User: What surface does this minibinder cover on its target, a cysteine-rich VLP domain-containing protein from Eubacteriales?

Target sequence: MNVCKRCLLSRMSAEAFQNIKENIELIPDEKKADEALYKKRLEICTECDCLINGMCSKCGCFVEMRAAFAVSRCPHENKLW

Starting binder, 69 residues: QSLLEVARMALRFLESTPSSEGPRRMADRLGRIRDFAAEFVHTVIEGNAGNYDDVVEFLRRIIRRAEAQ

Here is the predicted structure of the unmutated complex.
């Protein structure tokens, strides 16, 4: 059953989390969401029912990584951000 | 499977594919795979608006950082 692959991602090691934060630092400044936009996106995700262990159930991506790219949009059908 | 290995594999795929088609083909291939590596690469492709040069440059930055340590 492939539906549980996102559940399996919840068991990622602390090492994997560290790599995600480090990878955000590699995003070119012109492609990064500015601080206000990034903070707003994360506030929205924190209140969203689709957030599971730092990942969005709609796309399976860590919200901290996805929200860091300026052109990215919320994967929710209602486009919460 | 480490993010370095994932980045290297994705870069080899893009280097072997015409630049106008590589990110789309990779995203289509990854759409059938639902694991962390596939979701990470898909996030990178989407975050760079599917632009070949930008995706390649981001993957190269990951690799260069990893090779420095």
């Amino acid at each position: 059953m492939n539906v549980c692959k996102r559940c399996l991602l919840s068991r990622m090691s602390a090492e994997a989390f560290q790599n995600i934060k480090e990878n955000i630092e590699l995003i070119p400044d012109e492609k990064k969401a500015d601080e206000a936009l990034y903070k707003k996106r994360l506030e929205i995700c924190t209140e969203c029912d689709c957030l599971i262990n730092g990942m969005c159930s709609k796309c399976g991506c860590f919200v901290e990584m996805r929200a860091a790219f300026a052109v990215s949009r919320c994967p929710h059908e209602n486009k919460l951000w | 499977q480490s993010l370095l290995e994932v980045a290297r594999m994705a870069l080899r795929f893009l280097e072997s594919t015409p630049s106008s088609e590589g990110p789309r083909r990779m995203a289509d291939r990854l759409g059938r795979i639902r694991d962390f590596a596939a979701e990470f690469v898909h996030t990178v492709i989407e975050g760079n608006a599917g632009n070949y040069d930008d995706v390649v440059e981001f993957l190269r930055r990951i690799i260069r950082r990893a090779e420095a340590q």

Model: It covers a patch of helices and loops where the target's nonpolar L26, I27, F62, M65 and F69 lie among charged E22, K31 and R66. Binder helix 3 runs along the target's C59 to F62 loop and on toward R66, while helix 4 lies against the stretch from E22 to K31. All structures and outcomes here are computed predictions, untested by experiment.

User: Taking the start as the parent sequence, what does E39R/I62M do?

Model: It is predicted to boost binding greatly. On binder helix 3, E39 rests against target C59 and G60; arginine keeps the G60 contact and hydrogen-bonds to the C59 backbone. On helix 4, M62 meets target L26 just as isoleucine does. Arginine can donate a hydrogen bond to a backbone carbonyl, which glutamate cannot, so it plausibly suits this loop better, though neither substitution is tested alone. Both enter the parent sequence.

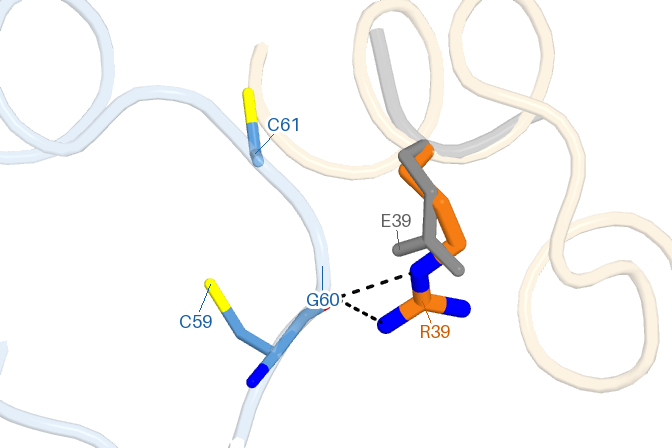
Binder E39R beside target C59, G60 and C61, with the old side chain gray, the new one orange and target residues blue. In every panel, a dashed line is a polar contact in that particular model; only those that persist from model to model count as bonds in the text.

User: How does F36A/R65I/Q69Y compare?

Model: The modelled interaction gets much weaker, so the parent sequence stays. Binder R65, on helix 4, hydrogen-bonds to the target's E22 backbone and forms a salt bridge with E25; isoleucine only leans on E22 and L26. Binder A36 still reaches target F62, with less surface to offer than phenylalanine, and the terminal Y69 finds no lasting partner. Both the lost polar bonds and the missing ring may matter.

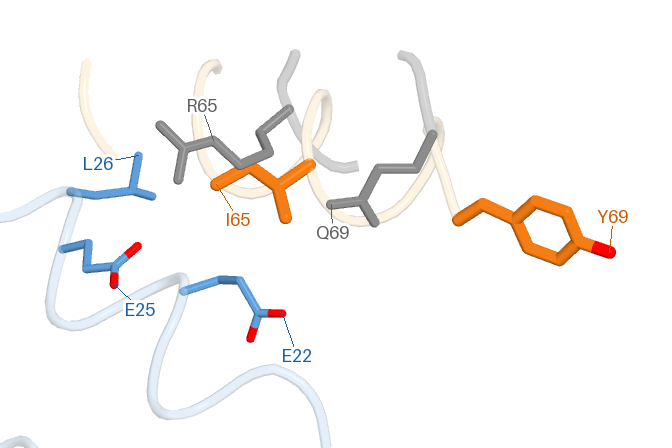
Binder R65I and Q69Y, with target E22, E25 and L26.

User: What about A37H/N48L?

Model: This variant is predicted to diminish binding and is set aside. Binder position 37 makes no steady contact with either side chain. Further along helix 3, N48 grazes target K31 and F69, whereas leucine settles against F69. Meanwhile binder F58 loses its own contact with F69, and binder D54 stops packing against K31. The leucine may be displacing useful contacts as it makes its own.

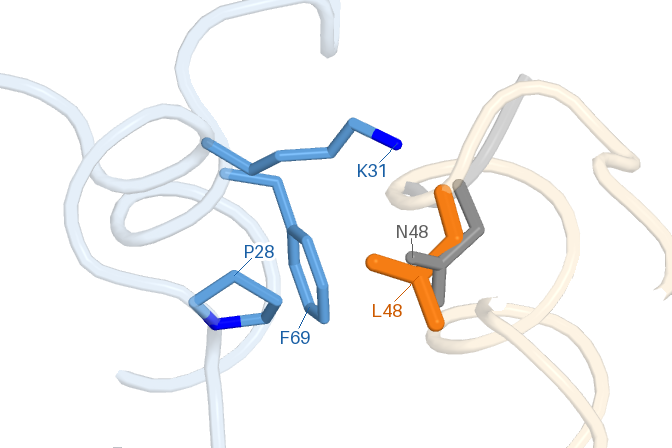
Binder N48L near target P28, K31 and F69.

User: And T43I/G47E/M62L?

Model: Predicted binding falls sharply, and none is kept. On helix 3, I43 adds target M65 and F69 to threonine's contacts. Where binder G47 only skims the surface, glutamate pairs with target R66 and hydrogen-bonds to S72. Binder L62 stays on target L26. However, the binder shifts, losing the salt bridge from its D54 to target K31 and the packing of its R39 on target G60. Extra bulk on helix 3 may make local contacts at the expense of overall fit.

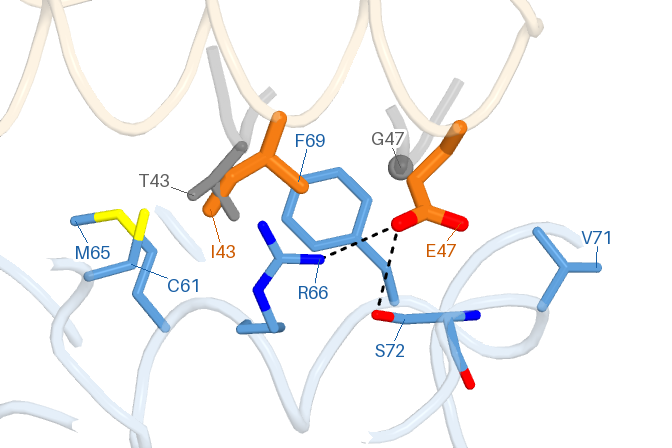
Binder T43I and G47E, with target residues including M65, R66, F69 and S72.

User: What happens with F40Y/T43D/F58L?

Model: The modelled interaction becomes far weaker. In the parent sequence, which stands, binder F40 lies against target N23, C61 and M65, binder T43 against C61 and R66, and binder F58 against L26, I27 and F69. The variant cannot be placed reliably, so its contacts are unknown. Burying a new hydroxyl and a charge under helix 3 could be costly.

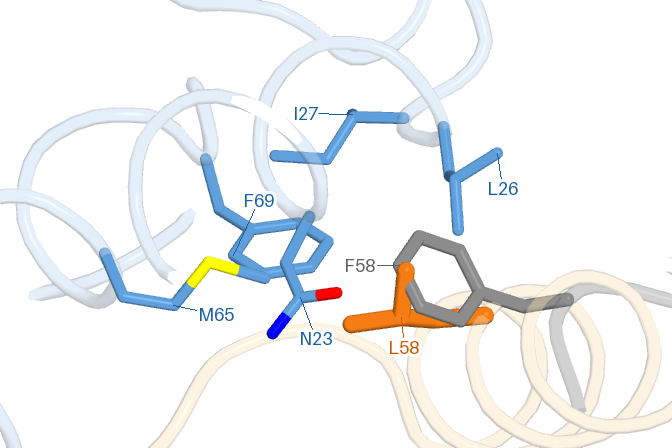
Binder F58L, with target N23, L26, I27, M65 and F69.

User: How does T43E/F58M fare?

Model: It is predicted to diminish binding greatly and is dropped. Binder E43 forms a salt bridge with target R66, but binder E46 loses its bridge to that same arginine, so one pairing just replaces another. On helix 4, M58 holds target I27 and F69 but gives up L26, and the binder shifts position. Either substitution could be responsible.

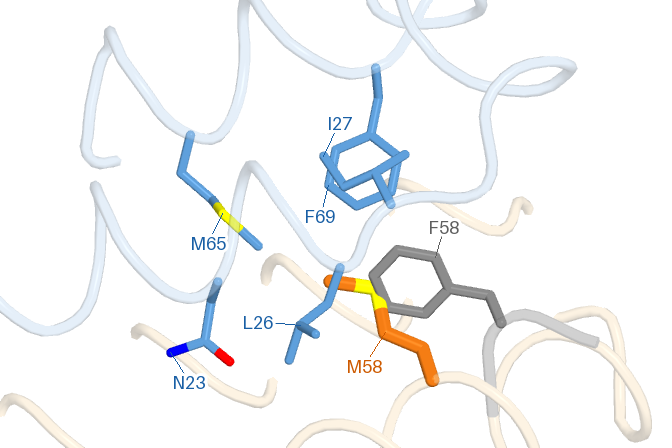
Binder F58M among target N23, L26, I27, M65 and F69.

User: What is the effect of L3G/R39E?

Model: Binding is expected to be much weaker, leaving the parent sequence unchanged. Returning binder position 39 to glutamate removes the hydrogen bond to the target's C59 backbone, and binder T43 loses touch with target C61. That supports a role for arginine. Still, although L3 only brushes target N23, glycine there could loosen binder helix 1.

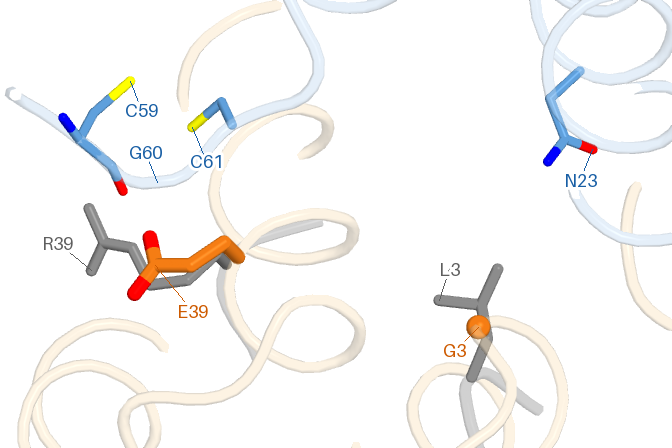
Binder R39E and L3G, with target N23, C59, G60 and C61.

User: And R39K/F40H/R65K?

Model: The modelled interaction weakens greatly, with no dependable binding position, and the variant is discarded. Both binder arginines hydrogen-bond to the target backbone, at C59 and E22. Lysine keeps their charge but lacks their broad, flat hydrogen-bonding group, while histidine is more polar than the phenylalanine lying on target M65. These modest chemical differences may add up.

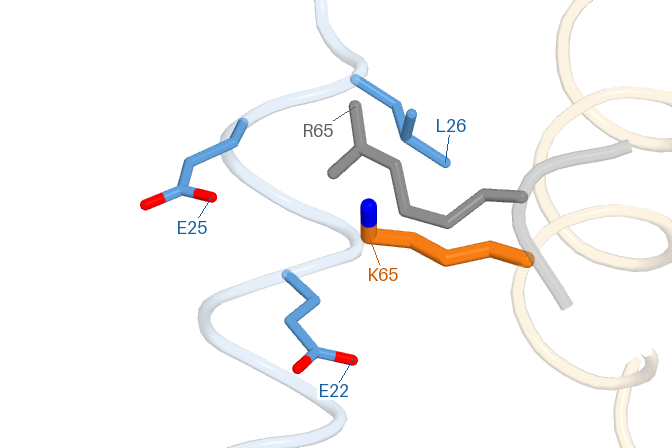
Binder R65K beside target E22, E25 and L26.

User: What does T43I/V44G/R65K give?

Model: A large predicted loss of binding, so nothing carries forward. Binder I43 trades target R66 for M65 and F69. Binder K65 touches target E22 and L26 without arginine's hydrogen bond or salt bridge. Binder position 44 hardly reaches target F69 either way, but glycine may destabilize helix 3.

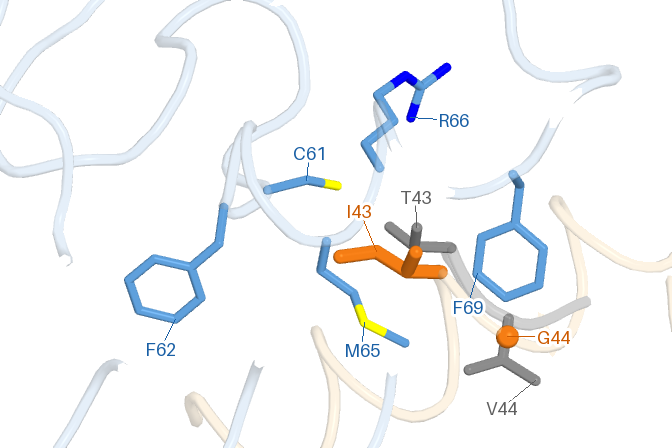
Binder T43I and V44G, with target C61, F62, M65, R66 and F69.

User: How about F36W/F40A/E46N?

Model: The modelled interaction gets stronger, and this becomes the parent sequence. All three sit on helix 3. Binder position 36 moves from target F62 to A16 and N19, binder A40 gives up most of phenylalanine's packing, and binder N46 rests on target C61 instead of bridging to R66. Binder R39 now lies against target M55 and F62 and hydrogen-bonds to the G60 backbone. That rearrangement may outweigh the losses, but no single substitution can be credited.

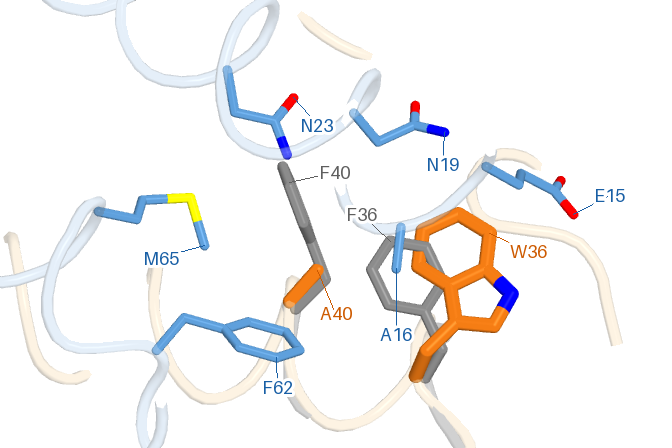
Binder F36W and F40A near target A16, N19, N23, F62 and M65, with the old binder laid onto the new pose.

User: What does H42N/D54P/M62D do from there?

Model: It is predicted to diminish binding severely and is not retained. In the parent sequence, binder H42 hydrogen-bonds to the target's C59 backbone, D54 pairs with target K31, and M62 covers target L26. The variant's placement is uncertain, but proline removes a charge and may distort helix 4, and aspartate is a poor partner for leucine.

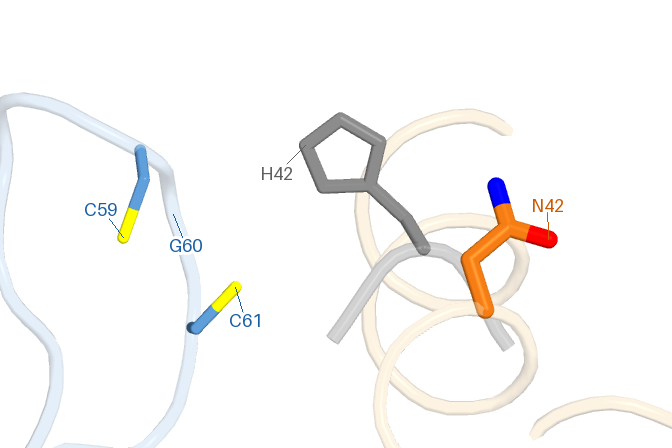
Binder H42N beside target C59, G60 and C61.

User: And R39Y/G47H/R61I?

Model: The computed interaction is far weaker, with no trustworthy arrangement, so the parent sequence holds. The variant removes arginines from both contacting helices: R39 bonds to the target backbone at G60, and R61 at L26. Isoleucine's side chain cannot make such a bond, and tyrosine has a different reach. Histidine may also crowd binder position 47, close to target R66, F69, V71 and S72.

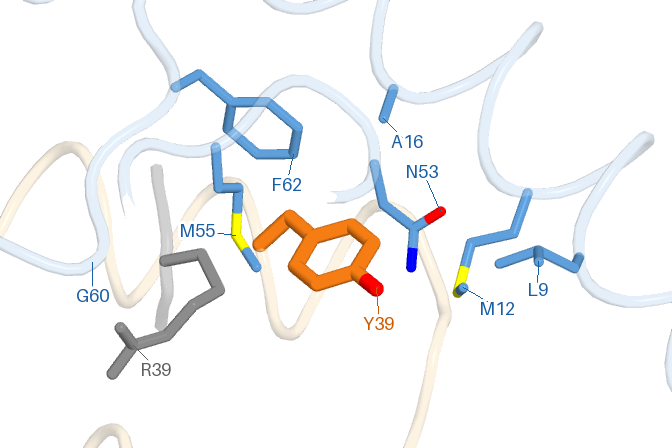
Binder R39Y, with target residues including M55, G60 and F62.

User: What comes of W36F/A40L/F58L?

Model: This variant is predicted to boost binding and takes over as the parent sequence. Binder F36 keeps tryptophan's contacts with target A16 and N19 and adds I20 and F62. Binder L40 fits against target N23, F62 and M65, which alanine scarcely reaches. On helix 4, L58 retains target L26, I27 and F69. Fuller nonpolar packing under helix 3 is a likely explanation. F58L also occurs in the much weaker F40Y/T43D/F58L prediction, showing why a group's outcome cannot be assigned to each member.

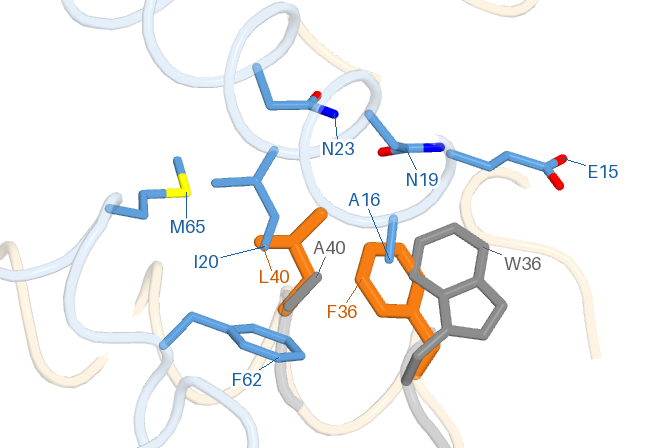
Binder W36F and A40L, with target residues including A16, I20, F62 and M65.

User: How does A27R/F36D/A49G do?

Model: The modelled interaction gets much weaker, and the variant is left behind. Aspartate at binder position 36 keeps only a faint touch on target A16, and binder L40 slips from target F62 and M65 toward F17. Binder position 27, on helix 2, has no stable contact, and loop position 49 remains marginal. Exchanging a packed ring for a charge is the likeliest cause.

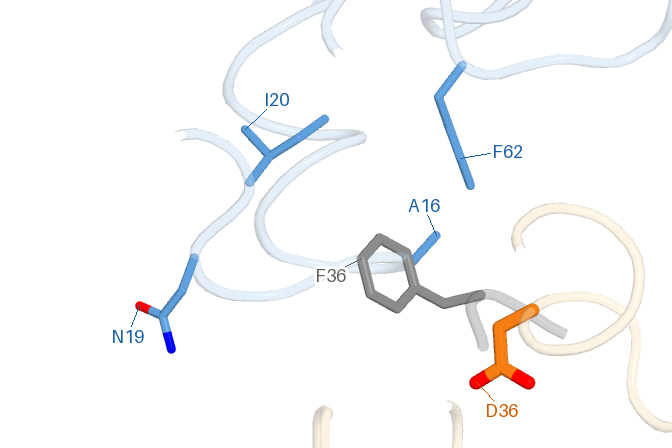
Binder F36D beside target A16, N19, I20 and F62.

User: What about M62R/R65N?

Model: Predicted binding drops steeply, so neither is adopted. Binder M62 and R65 both lie on target L26, also reaching N23 and E22 respectively. No reliable structure shows what replaces those contacts, but a new charge and a shorter polar side chain may cover that leucine poorly.

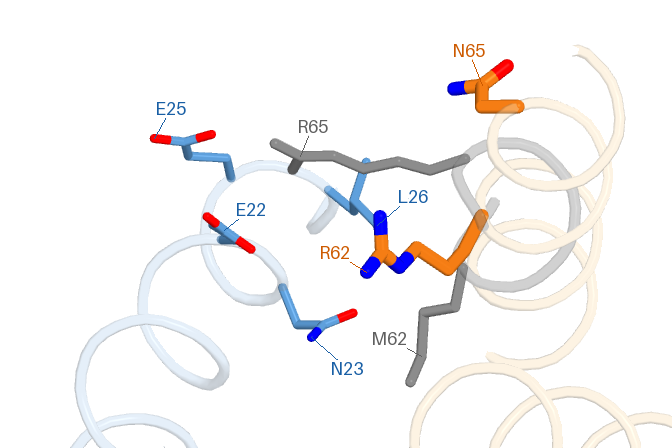
Binder M62R and R65N near target E22, N23, E25 and L26, with the variant laid onto the parent's pose.

User: And R39M/T43Y/R65H?

Model: These are predicted to diminish binding greatly, and the parent sequence remains. Binder R39 and T43 hydrogen-bond to the target backbone at G60 and F62. Methionine cannot replace the first bond, tyrosine is probably too large for threonine's place, and histidine may fall short of target E22 and L26. The variant has no well-defined placement to confirm this.

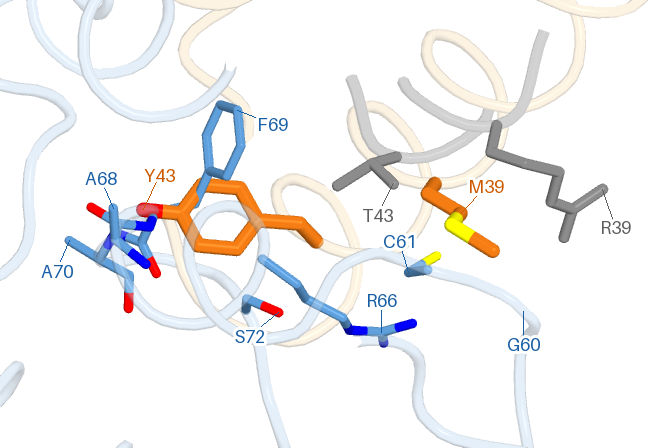
Binder T43Y and R39M near target G60, C61, R66 and F69, with the variant overlaid on the parent's pose.

User: What does R39E/N46L/R61E do?

Model: The modelled interaction is much weaker, with no credible pose, and the variant is rejected. Glutamates cannot donate the hydrogen bonds that the binder's arginines make to target G60 and L26, and binder E61 may be repelled by target E22 and E25. The effect of replacing binder N46, which rests on target C61, is unclear.

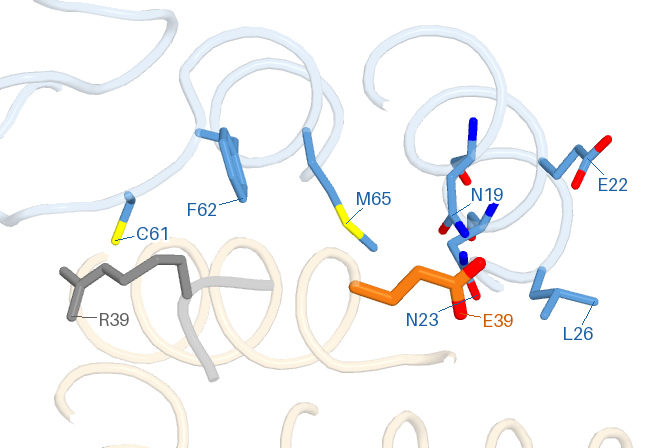
Binder R39E, with target residues including N23, C61, F62 and M65, and the variant laid onto the parent's pose.

User: Which design ranks highest overall?

Model: The one produced by W36F/A40L/F58L. It differs from the start by E39R/F40L/E46N/F58L/I62M, with position 36 back at phenylalanine. Its interface is confidently modelled, and its predicted binding is far stronger than the start's.

Its sequence: QSLLEVARMALRFLESTPSSEGPRRMADRLGRIRDFAARLVHTVINGNAGNYDDVVELLRRMIRRAEAQ

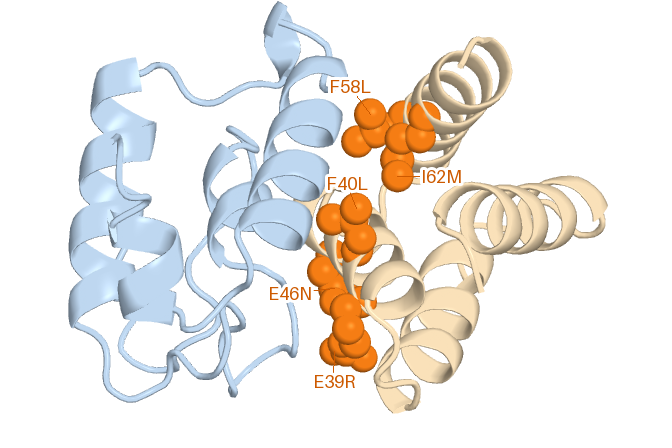
The whole final complex, with the target pale blue, the binder pale orange and side chains that differ from the start as orange spheres.

User: What does this target want from a binder?

Model: The predictions favor nonpolar packing from two helices, edged by hydrogen bonds to the target backbone. Because substitutions come in groups, each position's preference is an inference.

On binder helix 3, that means phenylalanine at 36 and leucine at 40 around target F62, arginine at 39 for the target's G60 backbone, and compact threonine at 43 for its F62 backbone. On helix 4, it means leucine at 58 and methionine at 62 over target L26, arginines at 61 and 65 alongside them, and aspartate at 54 opposite target K31.

The predictions disfavor charges at binder positions 36 and 62, larger or acidic side chains at 43 and 47, new glycines or prolines within helices, and replacing those three arginines. An added local contact is of doubtful value when it displaces others across the interface.